User: The target is a YjbQ family protein from Pseudomonadota.

Target sequence: MPHPSLSIEIPTPQHQALVPVTRQIQRAVEQLGLVDGVVHLIVQHTTCGLMINENADPDVCLDILRRLETLIPWHDSEDRHAEGNTAAHLRSILTGCTLTIPVEHTRLQLGTWQGIFLAEFDGPRTRRILATSISRAEEK

Starting nanobody, numbered sequentially: EVQLVESGGGLVQAGGSLRLSCAASGSFYRILISGWYRQAPGKQRVVVASISSDGITKYSNSVKGRFTISRDNAKNTVYLQMNSLKPEDTAVYYCWLRDDGYNEYWGQGTQVTVSS

Expert: Every structure and effect described here comes from computational prediction, not measurement.

User: Round 1 is I51→L/D100→W/N103→W. In the binder, I51 grazes target W113, while CDR3's D100 hydrogen-bonds through its backbone to target R107, and N103 bonds to target R23. What is the expected effect on binding?

Expert: It is expected to diminish, so the parent sequence stays. No reliable pose emerges. Two tryptophans may crowd the loop, but no edit can be singled out.

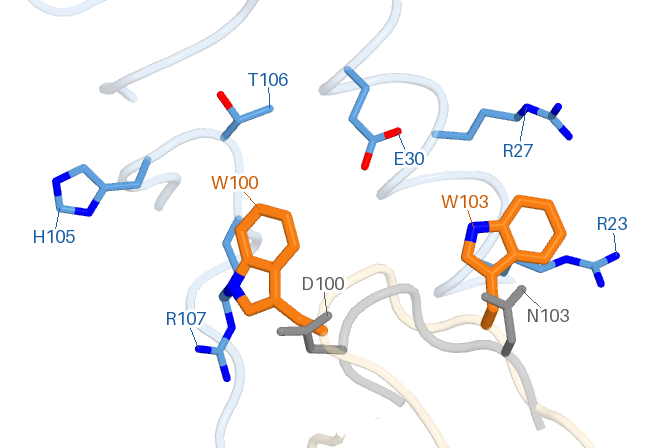
D100→W/N103→W near target R23 and R107, with old side chains gray, new ones orange and target residues blue. In every panel, a dashed line is a polar contact in that particular model; only those that persist from model to model count as bonds in the text.

User: Round 2 is Y29→A/N103→D. Y29, in CDR1, has no steady contact; N103 hydrogen-bonds to target R23. Is this worth synthesizing for tighter binding?

Expert: Probably not; predicted binding looks unchanged, and neither edit is kept. A29 makes no steady contact either. D103 forms salt bridges with target R23 and R27, but binder D100 loses its backbone bond, perhaps cancelling the gain.

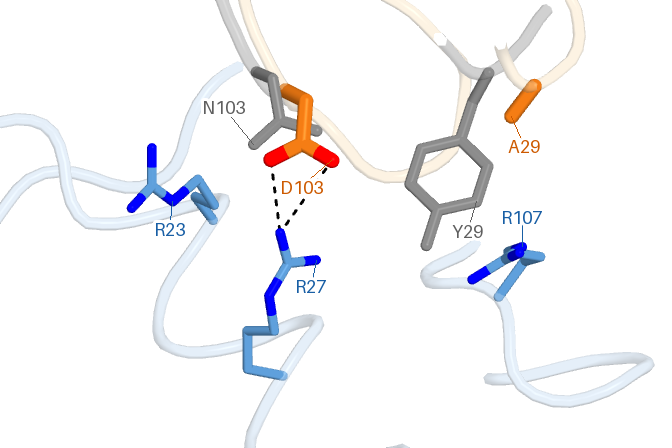
Y29→A/N103→D with target R23, R27 and R107.

User: Round 3 is I33→V/D100→W. CDR1's I33 rests against target T112 and W113; D100 has its backbone bond to target R107. Good or bad for binding?

Expert: Bad, as modelled, and both are dropped. The complex is uncertain. Tryptophan at 100 is shared with round 1, making it a suspect, though the shorter valine could also loosen the packing.

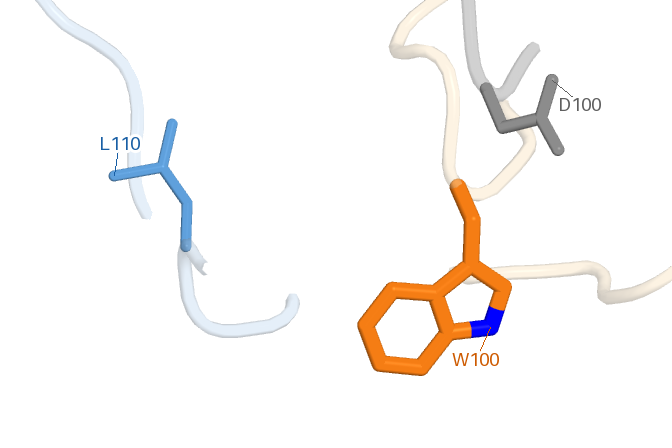
D100→W with target L110.

User: Round 4 is K58→R/G101→W. CDR2's K58 forms a salt bridge with target E54 and lies against W113; CDR3's G101 only brushes target R23 and R107. Is binding enhanced?

Expert: Yes, it is predicted to be, and this becomes the parent sequence. R58 keeps both contacts. W101 bonds through its backbone to target R23 and covers Q26, E30, T106 and R107, while binder L32 gains contact with target T112. The large ring plausibly fills space glycine left empty, though arginine may contribute.

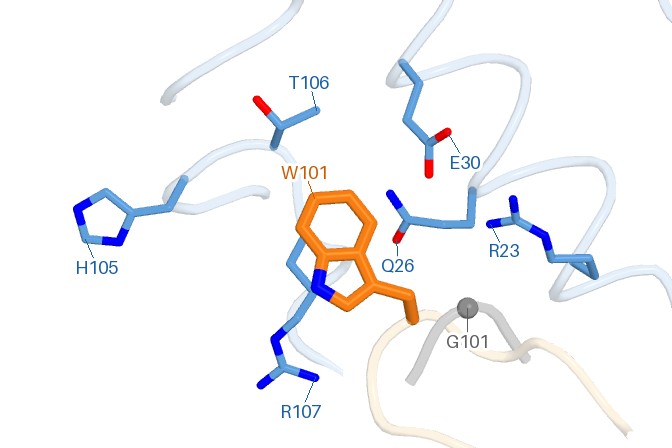
G101→W among target R23, Q26, E30, T106 and R107.

User: Round 5 is I33→L/Y102→T/N103→D. I33 touches target T112 and W113, and N103 bonds to target R23. CDR3's Y102 nestles against target T22, Q26, L108 and L110, hydrogen-bonding to L108's backbone. What effect is expected?

Expert: Much weaker predicted binding, with no dependable pose, so nothing carries forward. Y102→T is my main suspect, since threonine lacks the ring's breadth and reach.

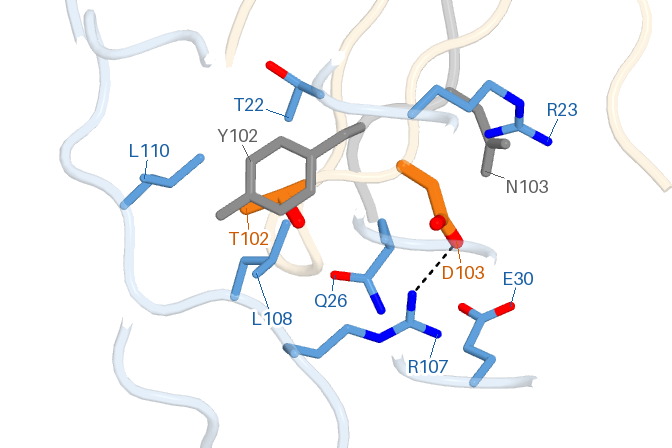
Y102→T/N103→D near target T22, R23, Q26, L108 and L110.

User: Round 6 is S50→V/D100→Y. CDR2's S50 touches target W113; D100 offers only its backbone bond to target R107. Is it worth making?

Expert: Likely yes: predicted binding improves, and both edits join the parent sequence. V50 gives target W113 a nonpolar neighbor. Y100 keeps the bond and leans on target R107, as binder Y102 now does, although binder Y37 loses contact with target P58. Aromatic rings suit arginine's flat, charged group, but either edit could be responsible.

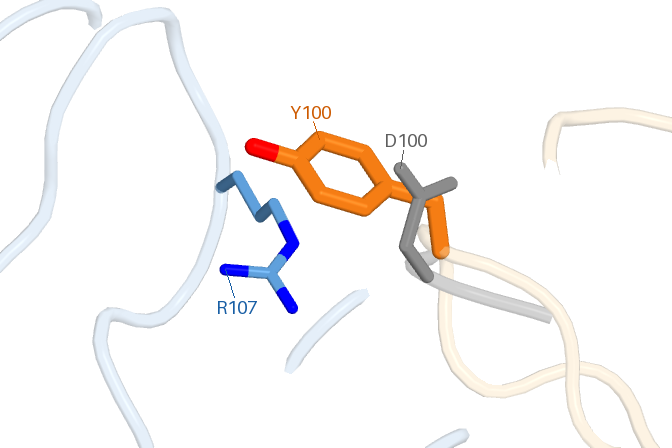
D100→Y beside target R107.

User: Round 7 is I33→L/I56→D/N103→W. I33 meets target T112 and W113, CDR2's I56 meets W113 too, and N103 bonds to target R23. Good or bad?

Expert: Good, by prediction, and all three are kept. L33 preserves its contacts, and W103 lies against target R23 without the bond. Binder D56 still touches target W113 and adds a hydrogen bond, presumably to the ring NH, which may explain the gain.

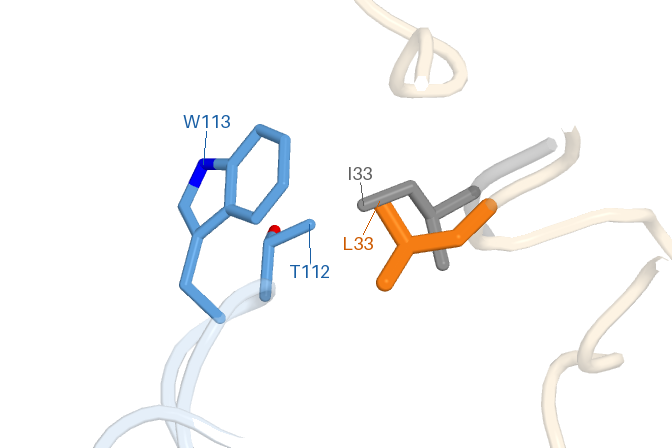
I33→L against target T112 and W113.

User: Round 8 is S52→A/R98→Q/W103→N. CDR2's S52 skims target T112 and W113, CDR3's R98 touches target N55 and bonds to its backbone, and W103 rests on target R23. Is binding enhanced?

Expert: No, it is computed to be essentially unaltered, so the parent sequence stands. A52 settles against target W113 and N103 regains its bond, while Q98 hardly reaches target N55. These shifts may offset each other, or each may matter little.

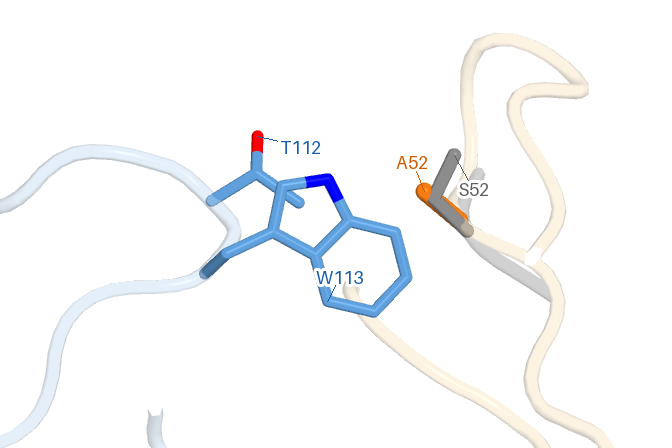
S52→A near target T112 and W113.

User: Round 9 is L33→F/Y100→S. L33 sits against target T112 and W113; Y100 lies on target R107 and keeps the backbone bond. What should I expect?

Expert: A large predicted loss, and both are discarded. No convincing complex forms. Phenylalanine may be too bulky here, and serine gives up the ring against target R107.

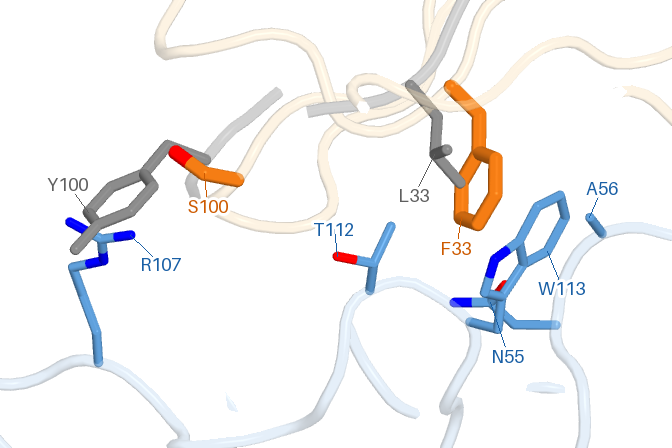
L33→F/Y100→S with target R107, T112 and W113.

User: Round 10 is L32→Y/Y102→D. CDR1's L32 touches target T112. Y102 contacts target T22, R23, Q26 and L110, and bonds to R107 and L108's backbone. Is it worth synthesizing?

Expert: No, it probably binds far worse and is set aside. The pose is unresolved. Despite nearby target arginines, a short, charged aspartate seems a poor substitute for the ring, though Y32 could also interfere.

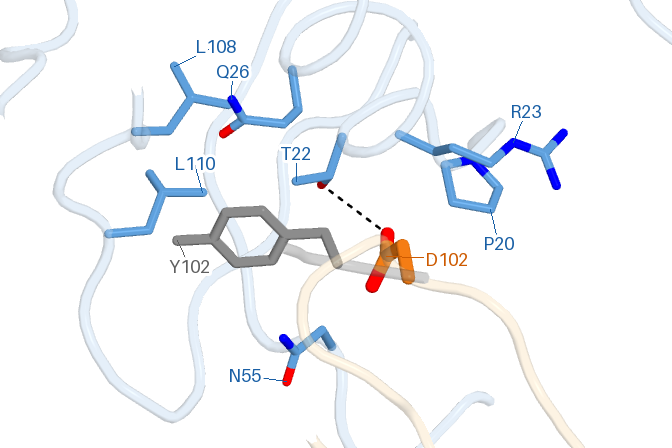
Y102→D near target T22, R23, Q26, L108 and L110.

User: Round 11 is V50→W/Y102→I. V50 lies against target W113, and Y102 has the contacts just described. Good or bad?

Expert: Very bad in the prediction, with no trustworthy pose, so neither is kept. Isoleucine is hydrophobic but cannot make tyrosine's side-chain hydrogen bonds, and W50 may crowd target W113.

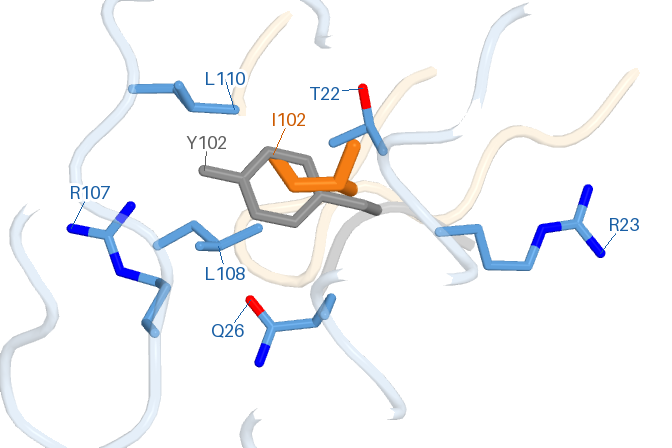
Y102→I amid target T22, Q26, R107, L108 and L110.

User: Round 12 is R58→G/Y100→L. R58 pairs with target E54 and flanks W113; Y100 leans on and bonds to target R107. Is binding enhanced?

Expert: No, predicted binding drops sharply, and the parent sequence stays. G58 loses the salt bridge and most contact with target W113. L100 retains both interactions, but binder Y102 stops packing against target R107. Both sites may contribute.

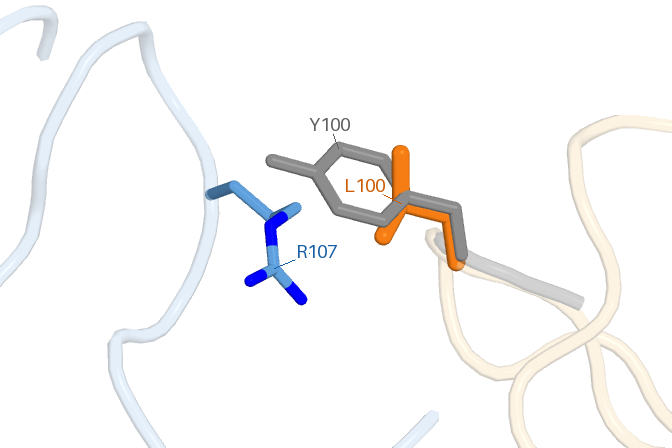
Y100→L beside target R107.

User: Round 13 is I31→P/R98→M. CDR1's I31 has no lasting contact; R98 touches target N55 and bonds to its backbone. What is the expected effect?

Expert: It is expected to enhance binding, and both edits are carried forward. P31 has no lasting contact either, and M98 only grazes target N55, so the contacts do not explain the gain. Proline might stiffen the loop.

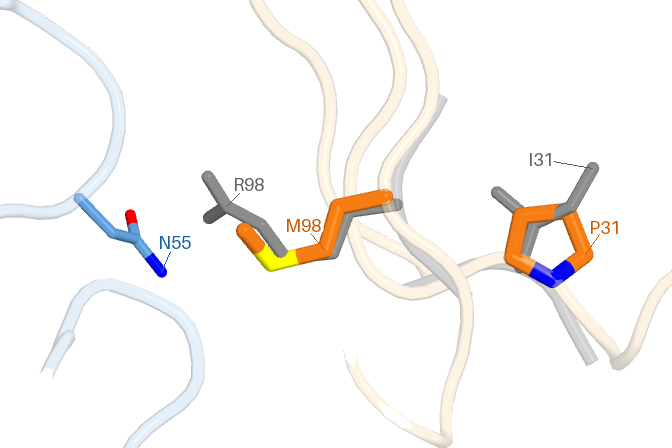
I31→P/R98→M with target N55.

User: Round 14 is V50→L/W101→D. V50 touches target W113; W101 covers target Q26, T106 and R107 and bonds through its backbone to R23. Is it worth making?

Expert: No, it probably binds much worse, so both are dropped. L50 still meets target W113. D101 forms a salt bridge with target R107 but sits near negatively charged E30, and binder Y100 and Y102 lose their packing on R107. One charge pair apparently cannot replace the aromatic cluster.

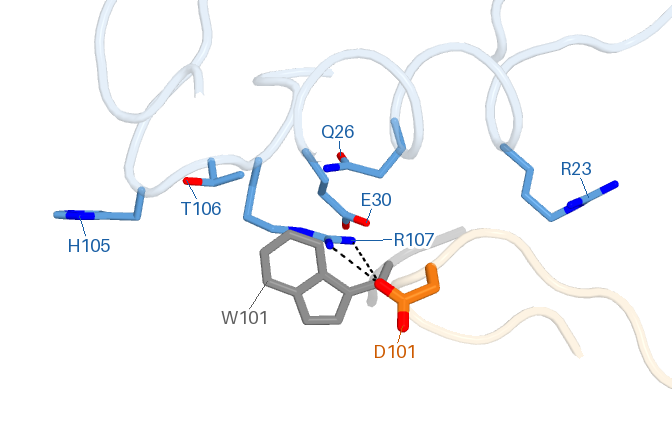
W101→D near target Q26, E30, T106 and R107.

User: Round 15 is L32→V/W96→R/Y102→K. L32 touches target T112, and CDR3's W96 has no steady contact. Y102 sits among target T22, Q26 and L110, bonding to R107 and L108. Good or bad?

Expert: Predicted to be very bad, and none is kept. The binder finds no clear placement. Lysine removes the ring and brings positive charge near target R107, though the other edits may also hurt.

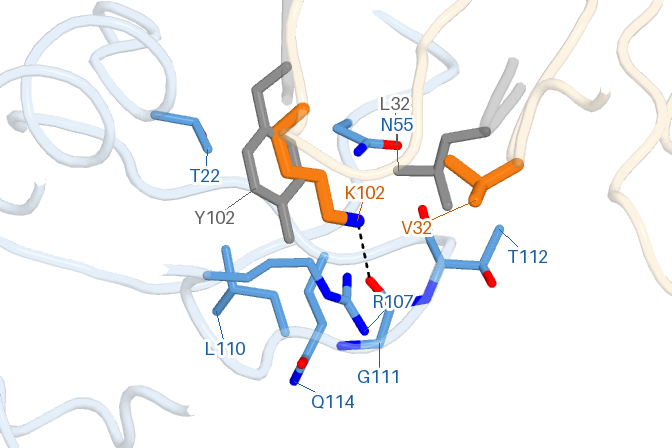
L32→V/Y102→K with target T22, R107, L110 and T112.

User: Round 16 is L32→A/Y100→L. L32 contacts target T112; Y100 rests on target R107 and bonds to it. Is binding enhanced?

Expert: No, it is greatly diminished in the model, leaving the parent sequence unchanged. A32 scarcely reaches target T112. L100 touches target R107 without the backbone bond, and binder Y102 loses its hold on R107. With round 12, this suggests Y100 helps position Y102.

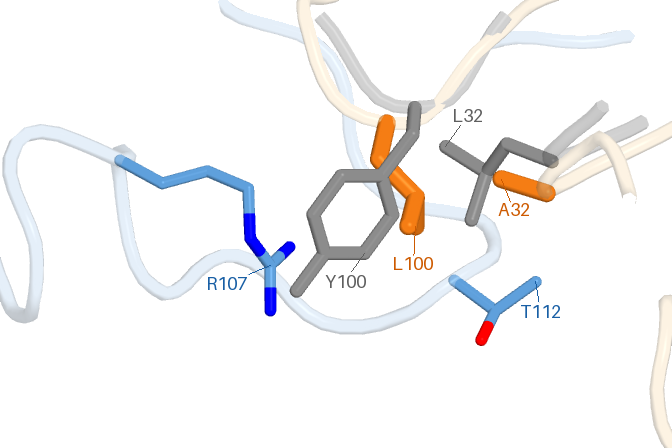
L32→A/Y100→L with target R107 and T112.

User: Round 17 is R58→T/Y102→H. R58 pairs with target E54 and touches W113; Y102 bonds to target R107 and L108 amid its usual packing. What effect is expected?

Expert: A steep predicted decline, so neither is kept. No credible pose appears. Threonine cannot form the salt bridge, and histidine, though aromatic, may be too short to replace tyrosine.

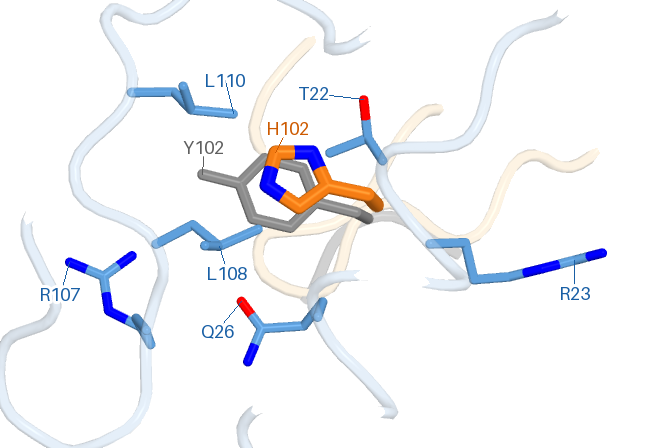
Y102→H near target T22, Q26, R107, L108 and L110.

User: Which design is best overall, and what does this target want?

Expert: The round 13 design, which combines the edits of rounds 4, 6, 7 and 13. It has a confidently modelled interface and is predicted to bind far better than the start.

Final sequence: EVQLVESGGGLVQAGGSLRLSCAASGSFYRPLLSGWYRQAPGKQRVVVAVISSDGDTRYSNSVKGRFTISRDNAKNTVYLQMNSLKPEDTAVYYCWLMDYWYWEYWGQGTQVTVSS

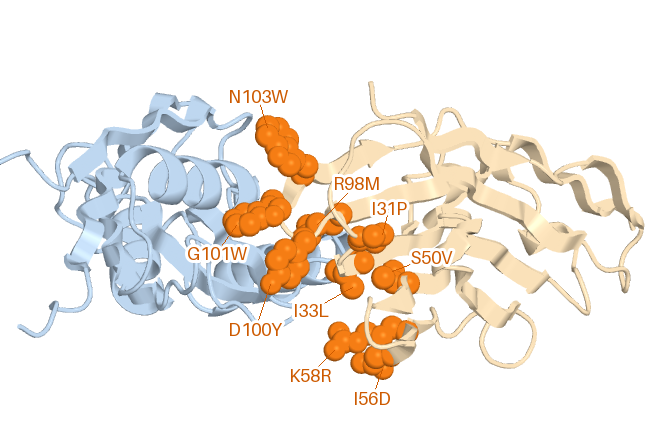
The whole final complex, target pale blue and binder pale orange, with side chains that differ from the start as orange spheres.

The predictions favor two anchors. One is an aromatic CDR3: binder Y100, W101 and Y102 surround target R107, with Y102 also reaching T22, Q26 and L110 and bonding to L108's backbone. The other encloses target W113 and neighboring T112, using modest aliphatic side chains at binder positions 32, 33 and 50, a hydrogen-bond acceptor at 56, and a long positive side chain at 58 to pair with target E54. Framework Y37 and V47 add contacts with target A56 and D57, while binder positions 98 and 103 appear more tolerant.

The predictions argue against replacing Y102, losing the rings at 100 or 101, shortening R58, or putting bulky aromatics at 32, 33 or 50. Tryptophan at 100 also looks unfavorable, and added salt bridges do not assure a gain. Since every round combines edits, these preferences for individual positions remain inferences.